Interface mutations in a minibinder against a Sphingomonas PqqD family protein

The target is a PqqD family protein from Sphingomonas.

Target sequence: MTAAVPPSIDDQTVIARNSGMIDAEIGGELVGLHLESGNCYGFNPTATRIWALIEQPTSFGDLCTALTAAFEVDDVTCRQDVALLINELNREGLITLNPA

Starting binder sequence: NHPNLGLWIFNNEEMSGEAWKELRDKLKEYREKKEKSEDVEKVKEELKQLTIKAFKDPMKEIREKNADTYNSPPKQ

Here is the predicted structure of the unmutated complex.
Amino acid sequence: MTAAVPPSIDDQTVIARNSGMIDAEIGGELVGLHLESGNCYGFNPTATRIWALIEQPTSFGDLCTALTAAFEVDDVTCRQDVALLINELNREGLITLNPA
Amino acid sequence: NHPNLGLWIFNNEEMSGEAWKELRDKLKEYREKKEKSEDVEKVKEELKQLTIKAFKDPMKEIREKNADTYNSPPKQ
């Protein structure tokens, strides 16, 4: 993997939480405070489930498989939506993305 | 077109109201303790509780405004 640009997300990309957000749940939905930036985050039920699924480092492919198995959602749509969320979490510094 | 996967970002400095002010004040206390290399675990727990407090109204509003596409649990 080159260091010149961030890797794109593929099935082998490993997603891991960063440790700088404290979190809590309100009625099954996650809320978080990123201690360094001071930004606060609200997660809907689907985003909350994704956050739970990456409690341990998890590949993008495995994450999407788990979500497709849990919900009746088209695989292509699932991958597109999950990738958008993962990119946003990475942009906010809440996760890391590592090639396999 | 991406569906709304429901990550809302709230800049603490831009939010009004007593709960958000309490959260900002506690975050300042956290940063001062961290700079002095003091123990921050109690302040982090307080920050967690204040975050819950600050989010109760915004999360309710988000659920209500997005009811068509948002499967929300009942309010706590």
């Amino acid at each position: 993997m080159t260091a010149a640009v961030p890797p794109s997300i593929d099935d082998q990309t490993v997603i891991a939480r960063n440790s700088g957000m404290i979190d809590a749940e309100i009625g099954g939905e996650l809320v978080g405070l990123h201690l360094e930036s001071g930004n606060c985050y609200g997660f809907n039920p689907t985003a909350t489930r994704i956050w739970a699924l990456i409690e341990q480092p998890t590949s993008f492919g495995d994450l999407c498989t788990a979500l497709t198995a849990a919900f009746e959602v088209d695989d292509v749509t699932c991958r597109q939506d999950v990738a958008l969320l993962i990119n946003e979490l990475n942009r906010e510094g809440l996760i890391t993305l590592n090639p396999a | 077109n991406h569906p709304n996967l429901g990550l809302w970002i709230f800049n603490n400095e831009e939010m009004s109201g007593e709960a958000w002010k309490e959260l900002r004040d506690k975050l300042k206390e956290y940063r001062e303790k961290k700079e002095k290399s003091e123990d921050v675990e109690k302040v982090k727990e307080e920050l967690k509780q204040l975050t819950i407090k600050a989010f109760k109204d915004p999360m309710k509003e988000i659920r209500e405004k997005n009811a068509d596409t948002y499967n929300s649990p009942p309010k706590q």

All structures and binding effects described here come from computation rather than measurement.

Introducing Phe55→Leu + Lys56→Phe into the binder's second helix greatly raises its predicted affinity. Leu55 keeps the contacts of Phe55 with target Val31 and Cys40 but gives up Tyr41 and Gly42. Where Lys56 only grazes target Ile26, Phe56 rests against it. Covering this hydrophobic strand residue may help, as may the smaller side chain at 55, but the step does not separate them. Both enter the parent sequence, the best design so far, on which each new step builds.

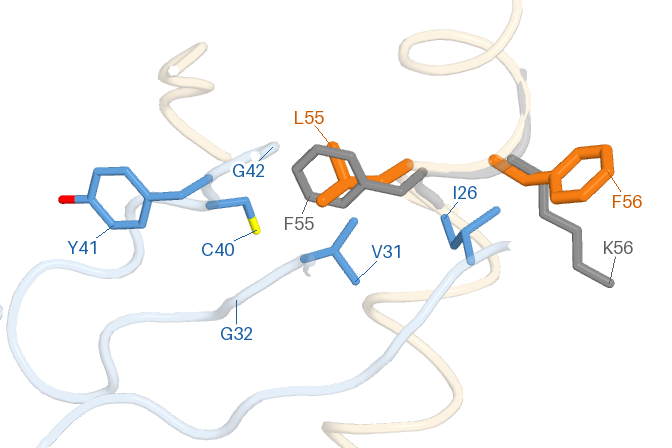
Phe55→Leu + Lys56→Phe beside target Ile26, Val31 and Cys40, with old side chains gray, new ones orange and target residues blue. Dashes in these pictures mark polar contacts in a single prediction; the description keeps to bonds found in a majority of the models.

In the predictions, Phe56→Lys + Tyr70→Trp appears to be neutral. Lys56 largely loses contact with target Ile26. In the binder's C-terminal loop, Tyr70 hydrogen-bonds to target Glu29 and lies against Asn44 and Pro45, whereas Trp70 moves to a hydrophobic patch around target Leu67, Phe71, Val73 and Cys78 and hydrogen-bonds to Asp81. A gain may offset a loss, or both effects may be small. The parent sequence stands.

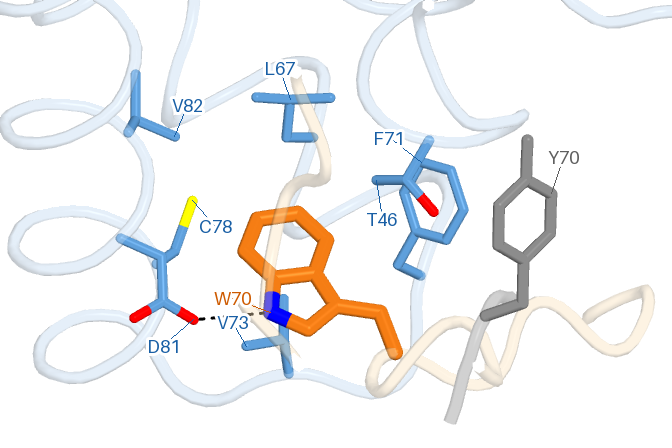
Tyr70→Trp near target Leu67, Phe71, Val73 and Asp81, with the old binder superimposed on the new pose.

The Tyr30→Thr + Thr51→Val variant is predicted to bind less strongly. Tyr30, in the binder's first helix, leans on target Leu35, while the shorter threonine makes no lasting contact. In the second helix, Val51 meets target Val31 and Leu33 more fully than threonine does. Lost cover for Leu35 is therefore the likelier cause, and neither mutation is kept.

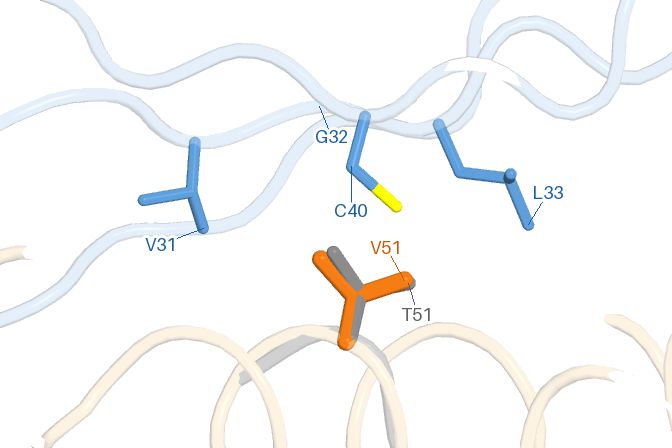
Thr51→Val beside target Val31, Gly32, Leu33 and Cys40.

Asn11→Lys + Thr51→Leu is expected to leave the strength of the complex unchanged. Binder loop residue 11 only brushes target Asn39 in either form. Leu51 turns the glancing contacts of threonine with target Val31, Gly32, Leu33 and Cys40 into close ones. There seems to be room for a larger side chain here, but the pair brings no net benefit and is set aside.

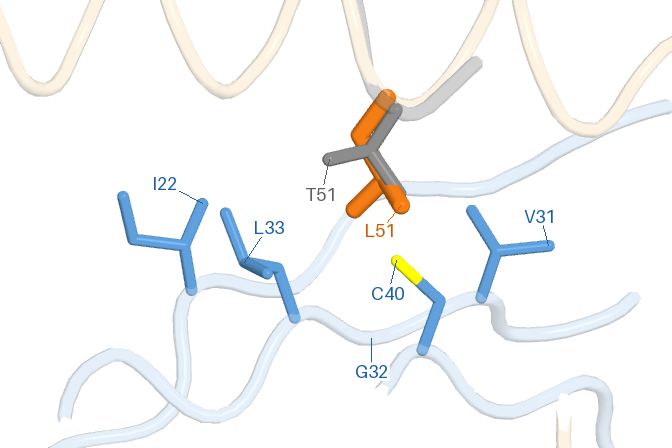
Thr51→Leu among target Ile22, Val31, Leu33 and Cys40.

Introducing Asn12→Pro + Tyr70→Trp raises the binder's predicted affinity. In the loop after the binder's strand, Pro12 stays against target Gly38 but loses the hydrogen bond from asparagine to its backbone. Trp70 again leaves target Glu29 for the patch around Phe71 and a hydrogen bond with Asp81. Proline may stiffen its loop, or the large indole may give an advantage that the loss of binder Phe56 masks in the earlier pairing. Both mutations join the parent sequence.

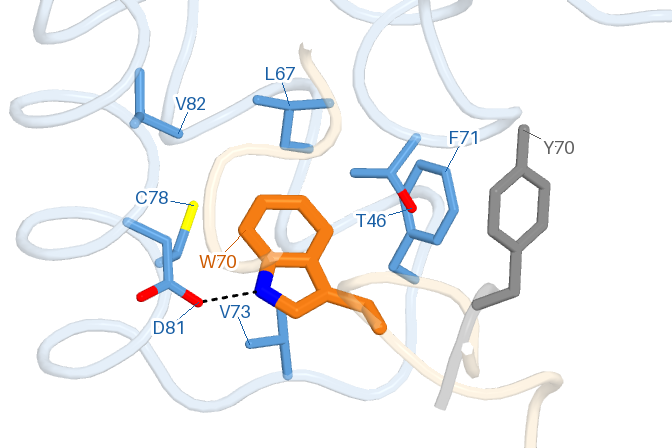
Tyr70→Trp near target Phe71, Cys78, Asp81 and Val82, with the old binder superimposed on the new pose.

As modelled, Leu5→Val + Trp8→Asn appears to have little effect on binding. In the binder's N-terminal loop, Val5 keeps target Leu85 and exchanges Leu84 for Thr46, Ala47, Ile50 and Asp81. Binder strand residue 8 pairs with target Gly42 through its backbone, which may explain why the much smaller asparagine is tolerated. The parent sequence is retained.

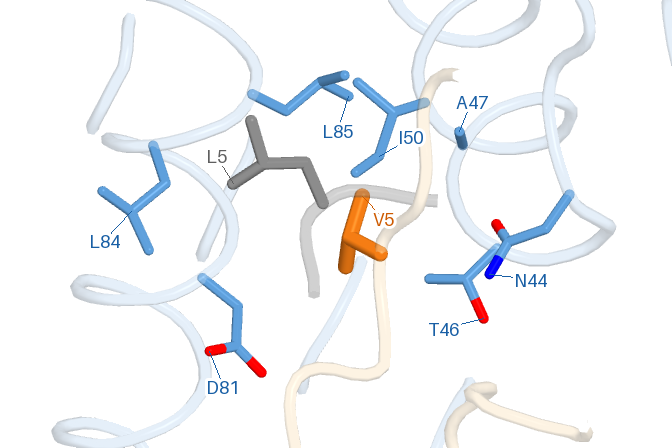
Leu5→Val among target Thr46, Ala47, Ile50, Asp81, Leu84 and Leu85.

The Tyr30→Ile + Leu47→Glu variant is predicted to bind far less strongly. In the parent sequence, Tyr30 covers target Leu35, and Leu47 of the second helix covers target Leu33. The variant cannot be placed reliably on the target, so its contacts are unknown. Burying a carboxylate against leucine would plausibly be costly, and losing the aromatic ring may add to the damage. Both mutations are discarded.

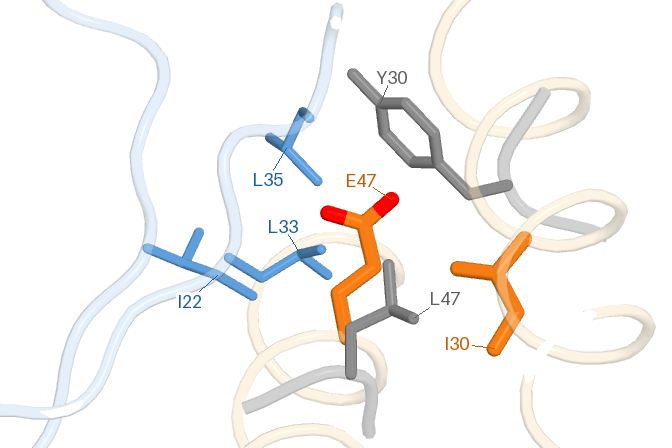
Tyr30→Ile + Leu47→Glu near target Ile22, Leu33 and Leu35, with the variant superimposed on the earlier design's pose.

Leu5→Gln + Arg31→Asn is expected to leave the complex about as stable as before. Gln5 lies against target Leu84 and Leu85 as leucine does, perhaps through its methylene groups. Arg31, in the binder's first helix, only skims the target loop from Leu35 to Gly38, so little seems lost when Asn31 makes no persistent contact. Neither mutation is carried forward.

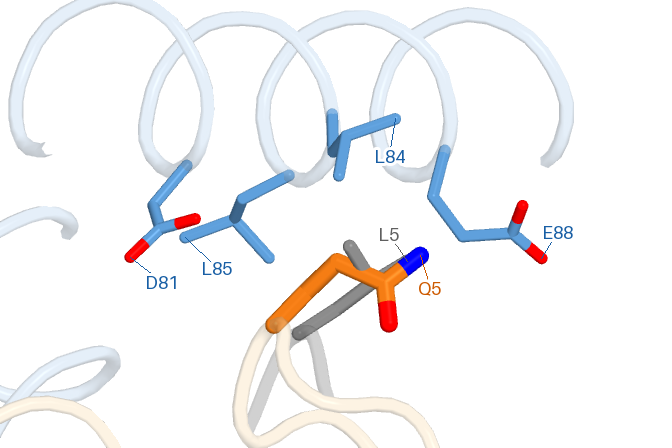
Leu5→Gln beside target Asp81, Leu84, Leu85 and Glu88.

Introducing Thr69→Lys + Pro73→Lys into the binder's C-terminal loop preserves its predicted affinity. Lys69 trades a hydrogen bond with target Asn44 and contact with Thr46 for a salt bridge with Asp81. Lys73 loses the contact of proline with target Glu72 and scarcely reaches Phe71. Surface ion pairs compete with water, so this one may do no more than repay those losses. The parent sequence is unchanged.

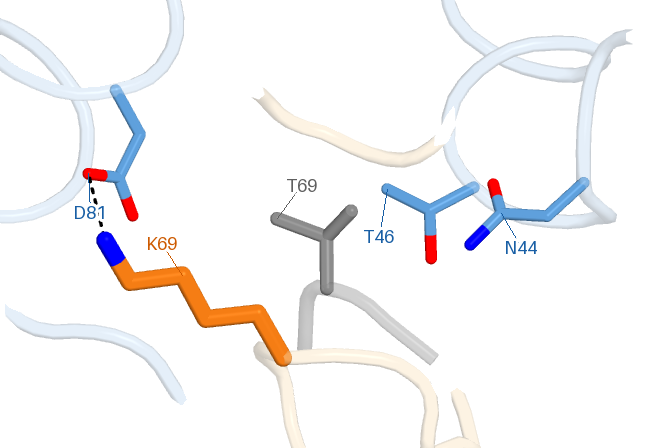
Thr69→Lys near target Asn44, Thr46 and Asp81.

In the calculations, Pro3→Leu appears to boost binding. Pro3, in the binder's N-terminal loop, has no stable contact in the parent sequence. Leu3 settles against target Leu67, Phe71, Val73, Cys78 and Asp81, and its backbone hydrogen-bonds to Asp81. It thus takes over the patch from binder Trp70, which now lies by target Glu29, Asn44 and Pro45. Leucine probably suits the site because it offers both a branched hydrophobic side chain and the backbone NH that proline lacks. This single mutation accounts for the gain and enters the parent sequence.

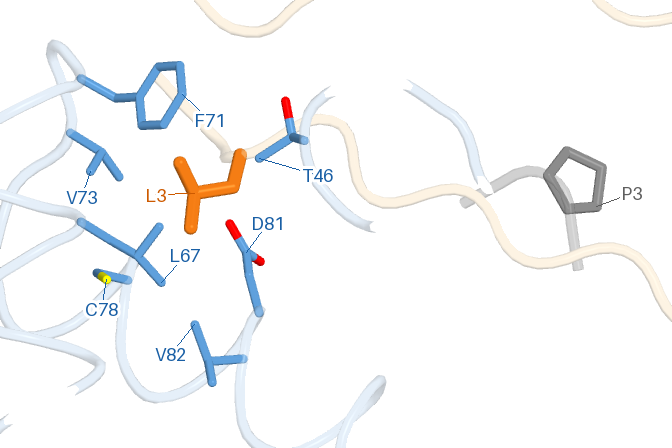
Pro3→Leu among target Leu67, Phe71, Val73, Cys78 and Asp81, with the old binder superimposed on the new pose.

The Asn1→Tyr + Thr69→Gln variant is predicted to bind about as strongly as the parent sequence. At the binder's N-terminus, a hydrogen bond to the backbone of target Glu72 gives way to packing against the same residue, apparently an even exchange. Binder residue 69 hardly meets target Asn44 in either form. The pair is not adopted.

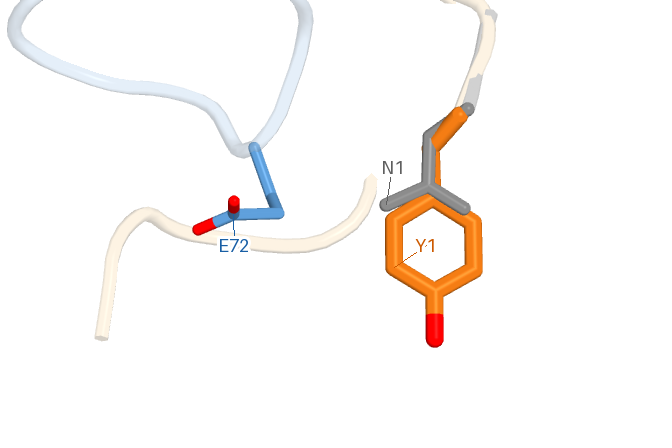
Asn1→Tyr beside target Glu72.

Asn4→Ser + Lys44→Trp is expected neither to strengthen nor to weaken the complex. In the binder's N-terminal loop, Ser4 keeps a backbone hydrogen bond with target Asn44 and adds bonds to Asn44 and Thr46. In the second helix, Trp44 retains target Ile22 and also reaches Leu35. The added contacts do not explain the neutral result, and the parent sequence stands.

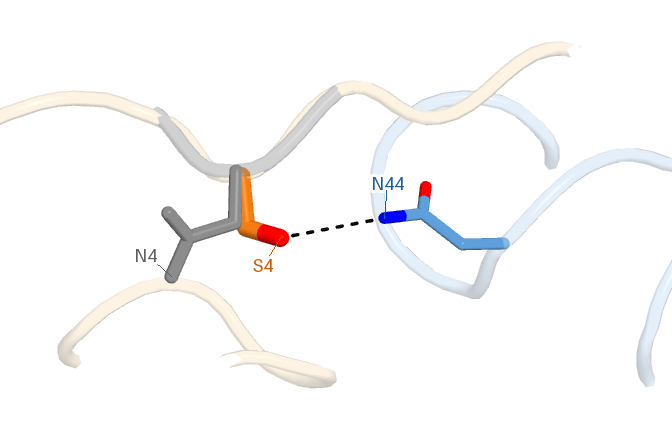
Asn4→Ser beside target Asn44.

Introducing Ile52→Leu into the binder's second helix maintains its computed affinity. Both isomers sit against target Ala24 and Ile26, which suggests that this strand surface accepts either branching pattern. Isoleucine stays in the parent sequence.

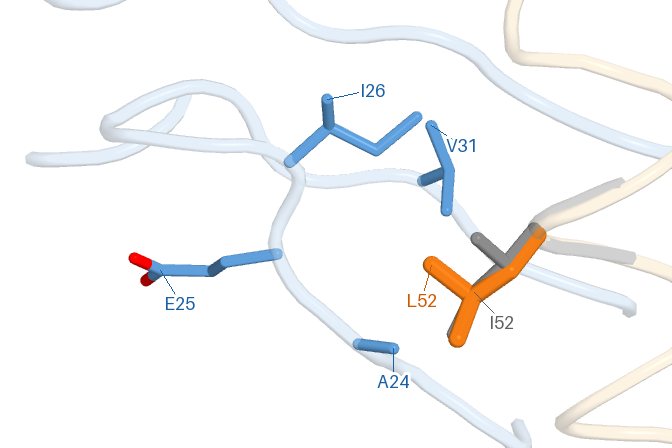
Ile52→Leu near target Ala24, Glu25, Ile26 and Val31.

According to the predictions, Pro12→Trp + Tyr30→Ile appears to compromise binding. Trp12 touches target Gly38 as proline does, but Ile30 loses the hold of tyrosine on target Leu35. New hydrogen bonds from binder Arg31 to the backbone of target Leu35 and Glu36 evidently do not compensate. The resemblance to the Thr30 variant points to position 30, although a loop loosened by removing proline could contribute. Neither mutation is kept.

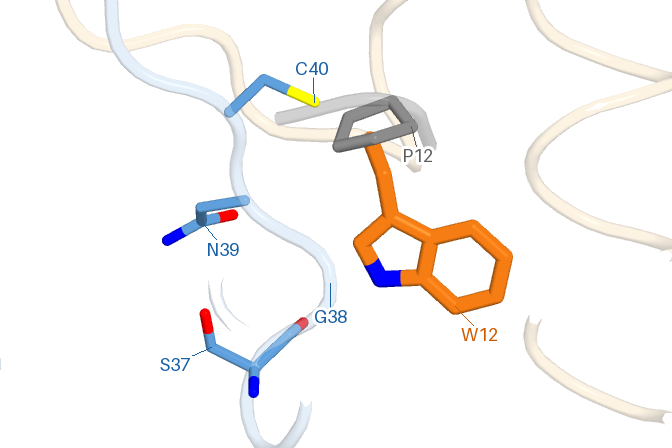
Pro12→Trp beside target Ser37, Gly38, Asn39 and Cys40.

The Lys44→Glu variant probably binds as strongly as the parent sequence, as modelled. Both side chains reach from the binder's second helix to target Ile22. Tolerance of this charge reversal suggests that the contact uses the aliphatic stem rather than the charged tip. Lysine is retained.

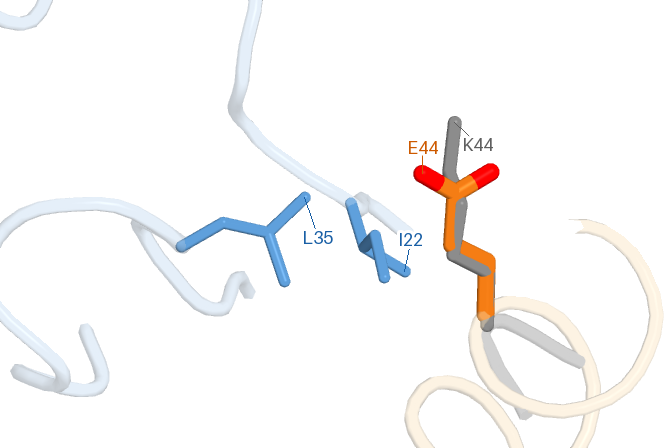
Lys44→Glu near target Ile22 and Leu35.

Leu47→Arg + Met59→Phe is expected to weaken the complex greatly. Phe59 extends the contact of methionine with target Gly42 to Val31, Cys40 and Tyr41, but Arg47 abandons target Ile22 and Leu33. Along the same helix, binder Lys44, Lys48 and Ile52 lose target Ile22, Ala24 and Ile26, respectively. A charge at 47 probably unseats the helix, though the bulkier Phe59 could also displace it. The parent sequence is kept.

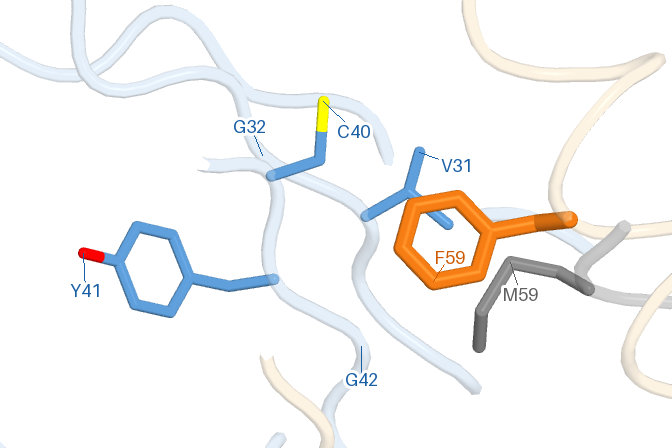
Met59→Phe near target Val31, Cys40, Tyr41 and Gly42, with the old binder superimposed on the new pose.

Introducing Asn4→Tyr + Asn11→Lys leaves the binder's predicted affinity about the same. Tyr4 preserves the backbone hydrogen bond with target Asn44, and Lys11, like asparagine, is only marginally in contact with target Asn39. Neither loop position seems to depend much on its side chain, and the pair is not carried forward.

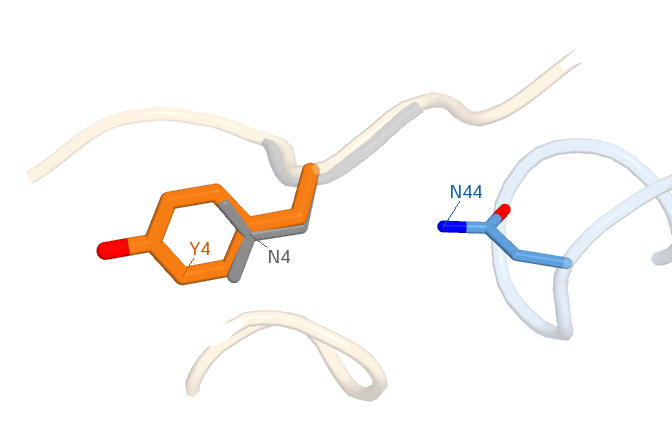
Asn4→Tyr beside target Asn44.

The best design of the series carries Pro3→Leu + Asn12→Pro + Phe55→Leu + Lys56→Phe + Tyr70→Trp. It ranks far above the starting binder in predicted binding, and its interface is modelled with confidence.

Final binder sequence: NHLNLGLWIFNPEEMSGEAWKELRDKLKEYREKKEKSEDVEKVKEELKQLTIKALFDPMKEIREKNADTWNSPPKQ

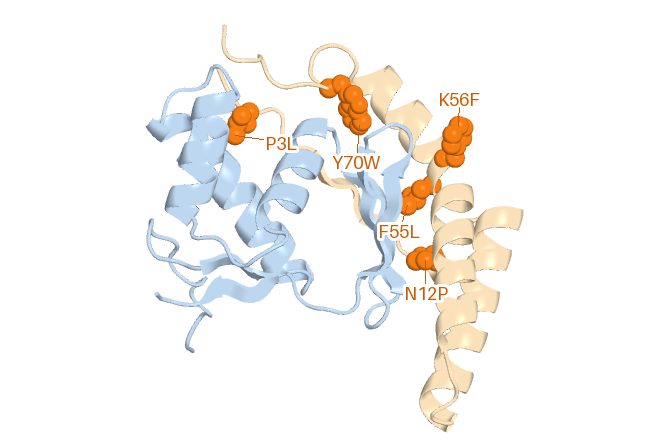
The whole final complex, with the target pale blue, the binder pale orange and the side chains that differ from the start as orange spheres.

The predictions favor a binder that pairs a strand with the target and covers the hydrophobic surfaces around it. Binder Gly6, Trp8 and Phe10 form backbone hydrogen bonds with target Asn44, Gly42 and Cys40, while binder Leu7 lies against target Tyr41, Phe43, Leu85 and Leu89. Of these binder positions only 8 is varied, so their importance is inferred from the structure. The clearest single preference is for leucine over proline at binder position 3, on the target patch of Leu67, Phe71, Val73 and Cys78.

On the binder's helices, the predictions favor tyrosine at 30 to reach target Leu35, leucine at 47 over target Ile22 and Leu33, and leucine at 55 with phenylalanine at 56 over target Val31, Cys40 and Ile26. In its loops they favor Pro12 together with Trp70. All of these preferences rest on paired mutations. Binder position 52 accepts isoleucine or leucine, and positions 1, 4, 5, 8, 11, 31, 44, 69 and 73 tolerate the replacements tried. The changes to avoid are a shorter side chain at 30 and a charge of either sign at 47, since every variant carrying one is predicted to bind more weakly, even when it gains contacts elsewhere.